Researcher: The design is an antibody Fv against a DUF2750 domain-containing protein from Photobacterium.

The target sequence is: MTKLTADIQANKDLFVTDTQETRIVWGLCNEEGDWLSVESSEFEESEVMPFWSTEADAKVQCEEEWAEFTPTEVPLDVFLEDWMITLSEDEVLVGLNWNSSLEGTETEATNVAKLYL

The starting design is: VH: EVQLLESGGGLVQPGGSLRLSCAASGFSINTLAMSWVRQAPGKGLEWVSSIRRVGDRTYYADSVKGRFTISRDNSKNTLYLQMNSLRAEDTAVYYCARRRLLYTDNSYGLDVWGQGTTVTVSS VL: QAVLTQPASLSASPGASASLTCTLRSGINVGDYHIYWYQQKPGSPPQYLLRYTSVSLKQQGSGVPSRFSGSKDASANAGILLISGLQSEDEADYYCMIIHGLRLVFGGGTKLTVL

Computed backbone of the complex, before any changes:
Amino acid sequence: MTKLTADIQANKDLFVTDTQETRIVWGLCNEEGDWLSVESSEFEESEVMPFWSTEADAKVQCEEEWAEFTPTEVPLDVFLEDWMITLSEDEVLVGLNWNSSLEGTETEATNVAKLYL
Amino acid sequence: EVQLLESGGGLVQPGGSLRLSCAASGFSINTLAMSWVRQAPGKGLEWVSSIRRVGDRTYYADSVKGRFTISRDNSKNTLYLQMNSLRAEDTAVYYCARRRLLYTDNSYGLDVWGQGTTVTVSS
Amino acid sequence: QAVLTQPASLSASPGASASLTCTLRSGINVGDYHIYWYQQKPGSPPQYLLRYTSVSLKQQGSGVPSRFSGSKDASANAGILLISGLQSEDEADYYCMIIHGLRLVFGGGTKLTVL
Repeated sequence: MTKLTADIQANKDLFVTDTQETRIVWGLCNEEGDWLSVESSEFEESEVMPFWSTEADAKVQCEEEWAEFTPTEVPLDVFLEDWMITLSEDEVLVGLNWNSSLEGTETEATNVAKLYL
Repeated sequence: EVQLLESGGGLVQPGGSLRLSCAASGFSINTLAMSWVRQAPGKGLEWVSSIRRVGDRTYYADSVKGRFTISRDNSKNTLYLQMNSLRAEDTAVYYCARRRLLYTDNSYGLDVWGQGTTVTVSS
Repeated sequence: QAVLTQPASLSASPGASASLTCTLRSGINVGDYHIYWYQQKPGSPPQYLLRYTSVSLKQQGSGVPSRFSGSKDASANAGILLISGLQSEDEADYYCMIIHGLRLVFGGGTKLTVL
């Protein structure tokens, strides 16, 4: 069911191809309306909000400390045109298709739209 | 129900200090970005400082950097602005305001403002 | 070289429309920003009106009438606040704001008079 592997670049590329077809991006949101974000593993004192290209890969993460979260869709156009500006305003990095070991791309929100050129 | 209330303003001499407080009710400040914005008499709005959730990272306008310190106490649901080495140009009404970081309820920008507290710096 | 420029004053008649501009300096592009708008009446704190990003991406503040709307004029590098069906209570100061370089940047404000 899950497609993500240890190949971080392939997972990033899959994010783009899957979302171009489905036009849906998946994040993790709880009943209070809070979207999951975590401290960056690459950059000190930076916040990262992870997203997945499929519901199934997002759902893998919803256990233990993240059990309160549910995969929640965002339309691709809204993700690229609104969320990327909003996250950039607050210096929140974007995680793309992190695998079950929580390994994956962390990138500036302003660079995400470029992946779809 | 959602409310911010500033306090701690007053008259102070140049070089003096004040600590402003902003008590929040109806929501928790620990998951939000908070800001101080001031307005000198007859003038426009000027951003002073912000504090963010992650690592309590702080940002300051150049005019106050090194003199003012923003902080918060999540157990008291209260934001603070410690103002040191005050100058006449710091005379203003000081507002606290919240900014939601997440796209959950169509609420972001500085969507809730307090009523303000007045600081006057004068000999 | 202010980041945001607003006209100091504007007058319009009751029932008419007012178009308030917020011009970004050269070197930055209005298309890259959310444009936030605030209303302030004498003796009161500012009140959030709306955020405008695009035709499909806009947010109205809680309780703000639909006669307040936003837009962008890319050729003028400006955000625009449109107030239609002007009422006497719309007489106020109006500020635009963007987040630029991690700082909240306000325009100088426009005093709207309803005659």

How does it sit on the target?

Modeller: Every structure and outcome here comes from prediction, and none reflects a measured affinity. HC and LC mark the binder's heavy and light chains, numbered sequentially along each chain.

The Fv covers an acidic helix and nearby loops. HC Arg52, Arg53 and Arg57 in CDR-H2 pair with target Glu47 or Glu91, and HC Arg99 in CDR-H3 pairs with target Glu89 and Asp90. Along the helix, LC His34 hydrogen-bonds to target Asp82 and Thr86, LC Tyr36 bonds to target Glu89, and LC Arg51 forms a salt bridge with target Asp82.

Researcher: What happens with HC R57T?

Modeller: HC Arg57 lies against target Glu45, hydrogen-bonds to its backbone and forms a salt bridge with target Glu91. With threonine, computed binding goes down, so the start remains the running best. The mutant has no reliable pose, but a short, neutral side chain probably cannot span those acidic loops.

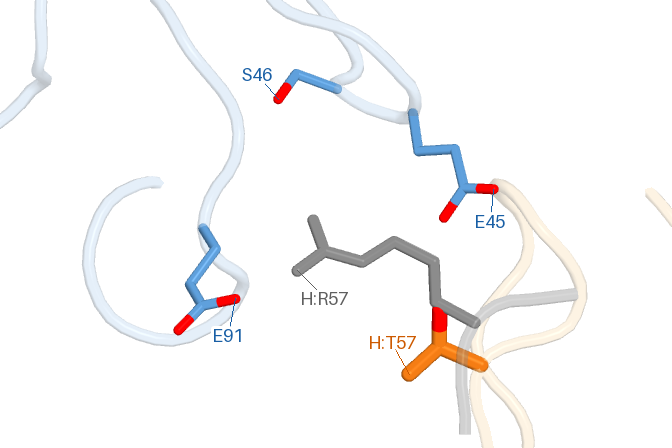
HC R57T is shown near target Glu45, Ser46 and Glu91, with the old side chain gray, the new one orange and target residues blue. The close-ups each come from a single predicted structure, whose polar contacts are dashed; only those that persist from model to model count as bonds in the text.

Researcher: And LC I99N?

Modeller: LC Ile99, in CDR-L3, rests against target Glu89. The mutation is computed to be strongly unfavorable, and the binder's placement becomes uncertain. Glutamate has a nonpolar stem beneath its charge, which isoleucine may cover better than a polar asparagine can.

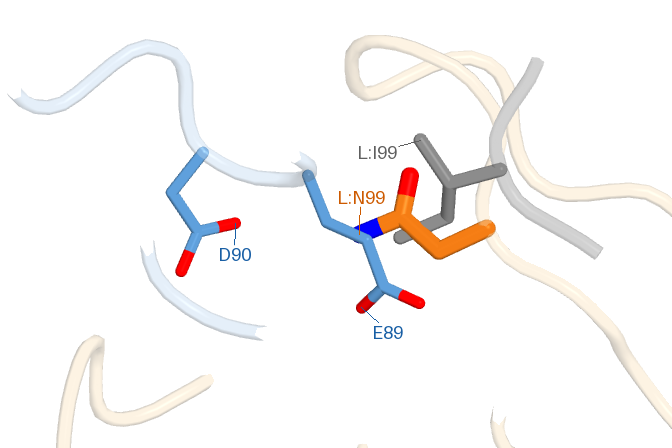
LC I99N is shown with target Glu89 and Asp90.

Researcher: How does HC R52N fare?

Modeller: HC Arg52 contacts target Asp90 and Glu91, with a hydrogen bond to the backbone of the former and a salt bridge to the latter. Computed binding goes down sharply. No dependable pose emerges, though the shorter side chain's lack of reach is a plausible cause.

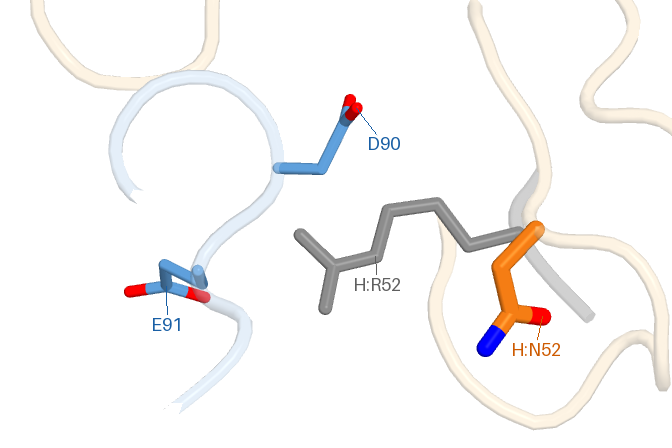
HC R52N is laid onto the earlier design's pose beside target Asp90 and Glu91.

Researcher: What about HC Y103I?

Modeller: HC Tyr103, in CDR-H3, leans on target Trp83. Computed binding is about the same, so tyrosine stays. Isoleucine touches target Trp83 and Thr86, and HC Leu102 meets target Gly33. Meanwhile HC Arg52 loses its salt bridge to target Glu91, and HC Leu101 leaves target Asp90. These gains and losses may cancel.

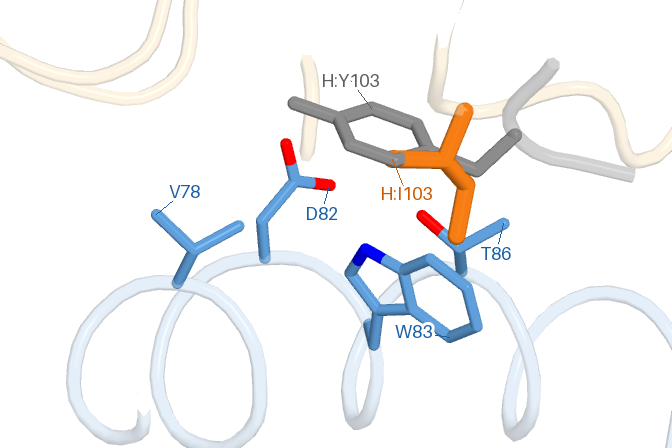
HC Y103I is shown with target Val78, Asp82, Trp83 and Thr86.

Researcher: What does HC R52G do?

Modeller: It removes the arginine side chain that engages target Asp90 and Glu91. This is computed to be highly unfavorable, and the mutant cannot be placed with confidence. Glycine presumably leaves a gap, and it may also loosen the loop.

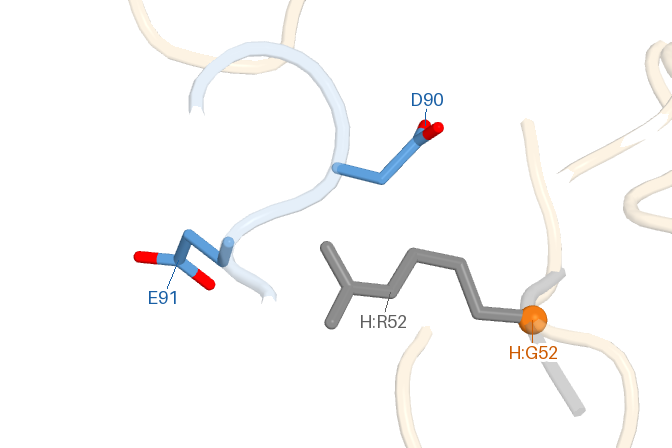
HC R52G is overlaid on the earlier design's pose near target Asp90 and Glu91.

Researcher: How about HC L101Y?

Modeller: HC Leu101, in CDR-H3, sits against target Asp90. The mutation is computed to be roughly neutral, and leucine is retained. Tyrosine makes no consistent contact with the target, so the leucine's contact may contribute little in this design.

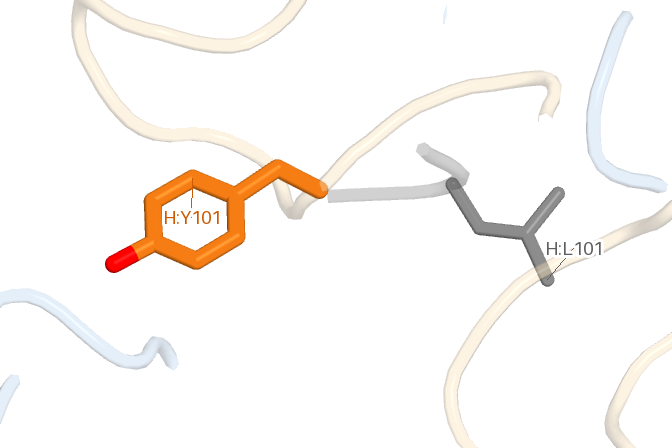
HC L101Y is shown with the old binder laid onto the new pose and no target residue close enough to draw.

Researcher: And HC R52Y?

Modeller: This again replaces the arginine that meets target Asp90 and Glu91. Computed binding holds roughly level, and the start is still the running best. Tyrosine lies against target Asp90 and hydrogen-bonds to it. HC Arg57 trades its salt bridge with target Glu91 for one with Glu47 and bonds to the Asp90 backbone, while HC Tyr59 loses its bond to target Glu91. Taken with asparagine and glycine, this suggests that the position needs size and hydrogen bonding more than charge.

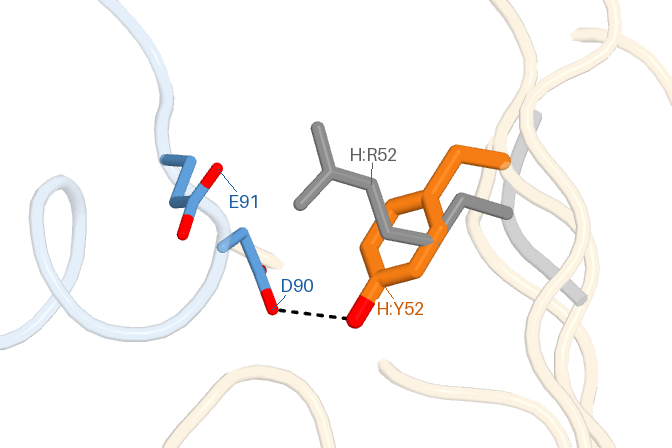
HC R52Y is shown with target Asp90 and Glu91.

Researcher: What happens with HC A33I?

Modeller: HC Ala33, in CDR-H1, has no lasting contact with the target. Computed binding goes up, and this mutant becomes the running best. Isoleucine only grazes target Asp90. Elsewhere, HC Leu102 reaches target Met49, LC Leu102 meets target Asp90, and LC His34 bonds to the backbone of target Asp82. HC Arg52, Arg57 and Tyr59 lose their polar links to target Glu91. The added bulk may act indirectly, shifting how the neighboring loops settle on the target.

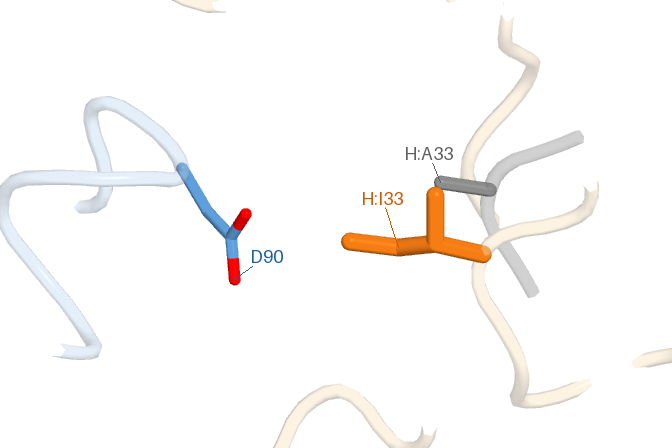
HC A33I is shown beside target Asp90.

Researcher: On that background, what does HC T31D do?

Modeller: HC Thr31, also in CDR-H1, touches target Asp34 and hydrogen-bonds to it. Aspartate is computed to be unfavorable, so threonine stays. The new side chain still contacts target Asp34, but it brings two negative charges together, probably replacing a hydrogen bond with repulsion.

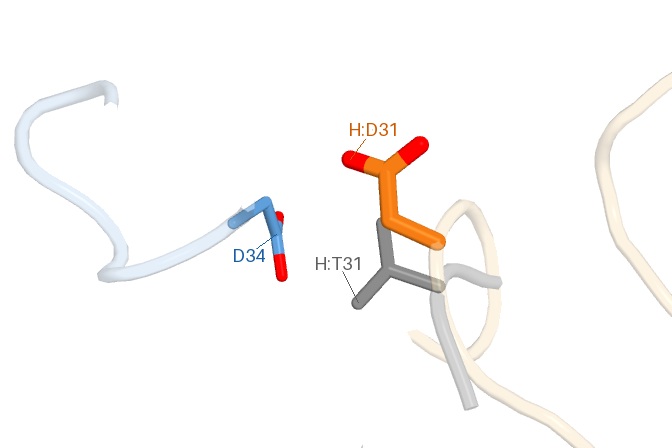
HC T31D is shown beside target Asp34.

Researcher: And HC R53N?

Modeller: In the running best, HC Arg53 hydrogen-bonds to target Ser37. Computed binding hardly moves, and the mutation is not kept. Asparagine finds no stable partner on the target, which suggests that this bond matters little here.

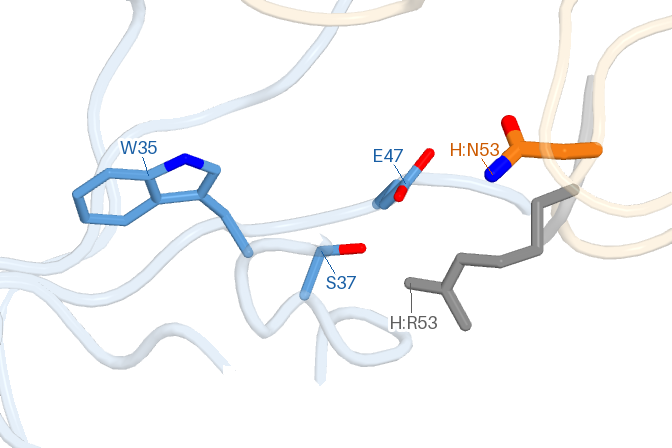
HC R53N is shown with target Trp35, Ser37 and Glu47.

Researcher: How does LC L57I fare?

Modeller: LC Leu57, in CDR-L2, rests on target Glu81 and Asp82 in the helix. The mutation is computed to be favorable and joins HC A33I in the running best. Isoleucine touches only target Asp82. Its branching near the backbone might suit the loop, but the contacts do not explain the gain.

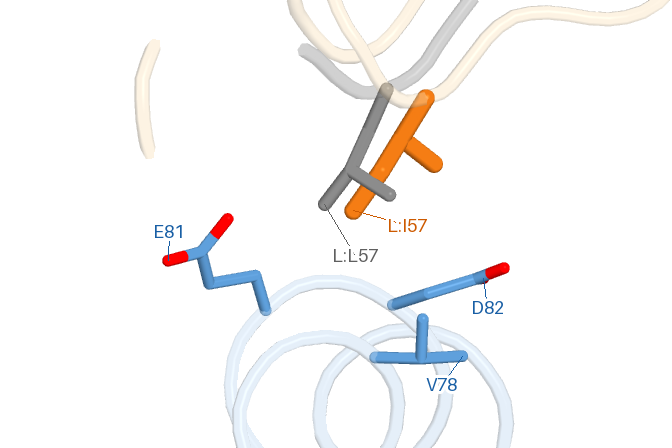
LC L57I is shown with target Val78, Glu81 and Asp82.

Researcher: What about LC L102I?

Modeller: LC Leu102, in CDR-L3, lies against target Asp90 and Glu91. Computed binding is essentially unchanged, so the running best stands. Isoleucine keeps both contacts, and its backbone hydrogen-bonds to that of target Glu89. HC Thr31 bonds to target Asp34, HC Arg53 bonds to the backbone of target Ser37, and HC Val54 touches target Glu39. Why these additions bring no net gain is unclear.

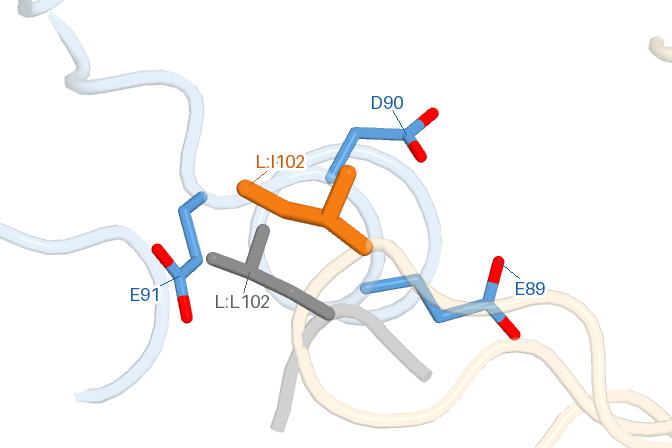
LC L102I is shown with target Glu89, Asp90 and Glu91.

Researcher: And LC L102G?

Modeller: It removes the leucine side chain that meets target Asp90 and Glu91. Computed binding goes up, making this mutant the running best. Glycine gives up those contacts and forms a main-chain hydrogen bond with the backbone of target Glu89. HC Thr31 bonds to target Asp34, HC Arg52 settles against target Asp90, and HC Arg53 gains a salt bridge with target Glu47. Isoleucine makes the same backbone bond without a gain, so that bond alone is unlikely to be the reason. Less bulk or more flexibility may let the Fv seat better.

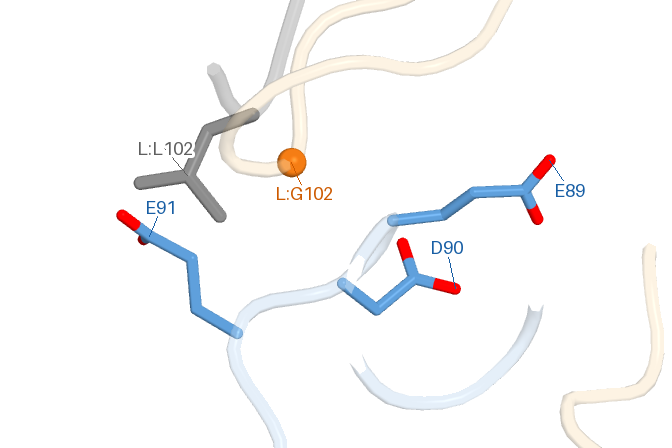
LC L102G is shown with target Glu89, Asp90 and Glu91.

Researcher: What does HC Y103I do on this background?

Modeller: HC Tyr103 now touches target Gly33 and hydrogen-bonds to the backbone of target Glu32. The mutation is again computed to be about neutral, and tyrosine stays. Isoleucine has no persistent target contact, and HC Arg53 loses its links to target Trp35, Ser37 and Glu47. The contacts do not show what offsets these losses, though HC R53N also suggests that this arginine contributes little.

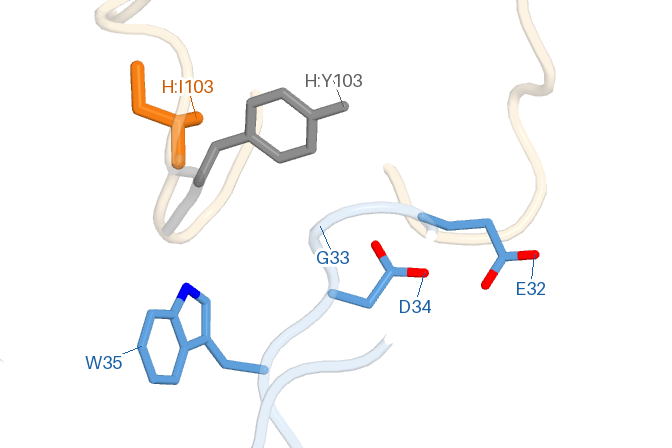
HC Y103I is shown with target Glu32, Gly33, Asp34 and Trp35.

Researcher: Which design ranks highest overall?

Modeller: The one carrying HC A33I, LC L57I and LC L102G. Its computed binding is far better than the start's, and its interface is predicted with confidence.

Its sequence is: VH: EVQLLESGGGLVQPGGSLRLSCAASGFSINTLIMSWVRQAPGKGLEWVSSIRRVGDRTYYADSVKGRFTISRDNSKNTLYLQMNSLRAEDTAVYYCARRRLLYTDNSYGLDVWGQGTTVTVSS VL: QAVLTQPASLSASPGASASLTCTLRSGINVGDYHIYWYQQKPGSPPQYLLRYTSVSIKQQGSGVPSRFSGSKDASANAGILLISGLQSEDEADYYCMIIHGGRLVFGGGTKLTVL

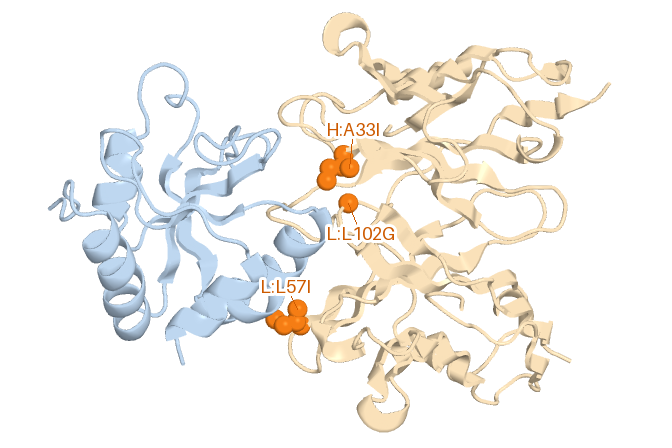
The whole final complex is shown with the target pale blue, the binder pale orange and the side chains that differ from the start as orange spheres.

Researcher: What does this target want from a binder?

Modeller: The predictions favor positive charges and hydrogen-bond donors along its acidic helix. In the final design, LC His34 and Arg51 hold target Asp82, and HC Arg52 and Arg99 pair with target Asp90. Target Glu89 is met by LC Tyr36, LC Ile99 and the backbones of LC Gly101 and Gly102. Beside them, HC Leu101 and Leu102 cover a nonpolar patch that includes target Trp35, Met49, Trp83, Leu87 and Val92.

Among the mutated positions, they favor a large hydrogen-bonding side chain at HC 52, either arginine or tyrosine, a long positive one at HC 57 and a nonpolar one at LC 99. They also prefer isoleucine at HC 33 and LC 57, and glycine at LC 102. HC 53, 101 and 103 tolerate the replacements tried. The predictions argue against short side chains at HC 52 or 57, a polar one at LC 99, and a negative charge at HC 31 facing target Asp34.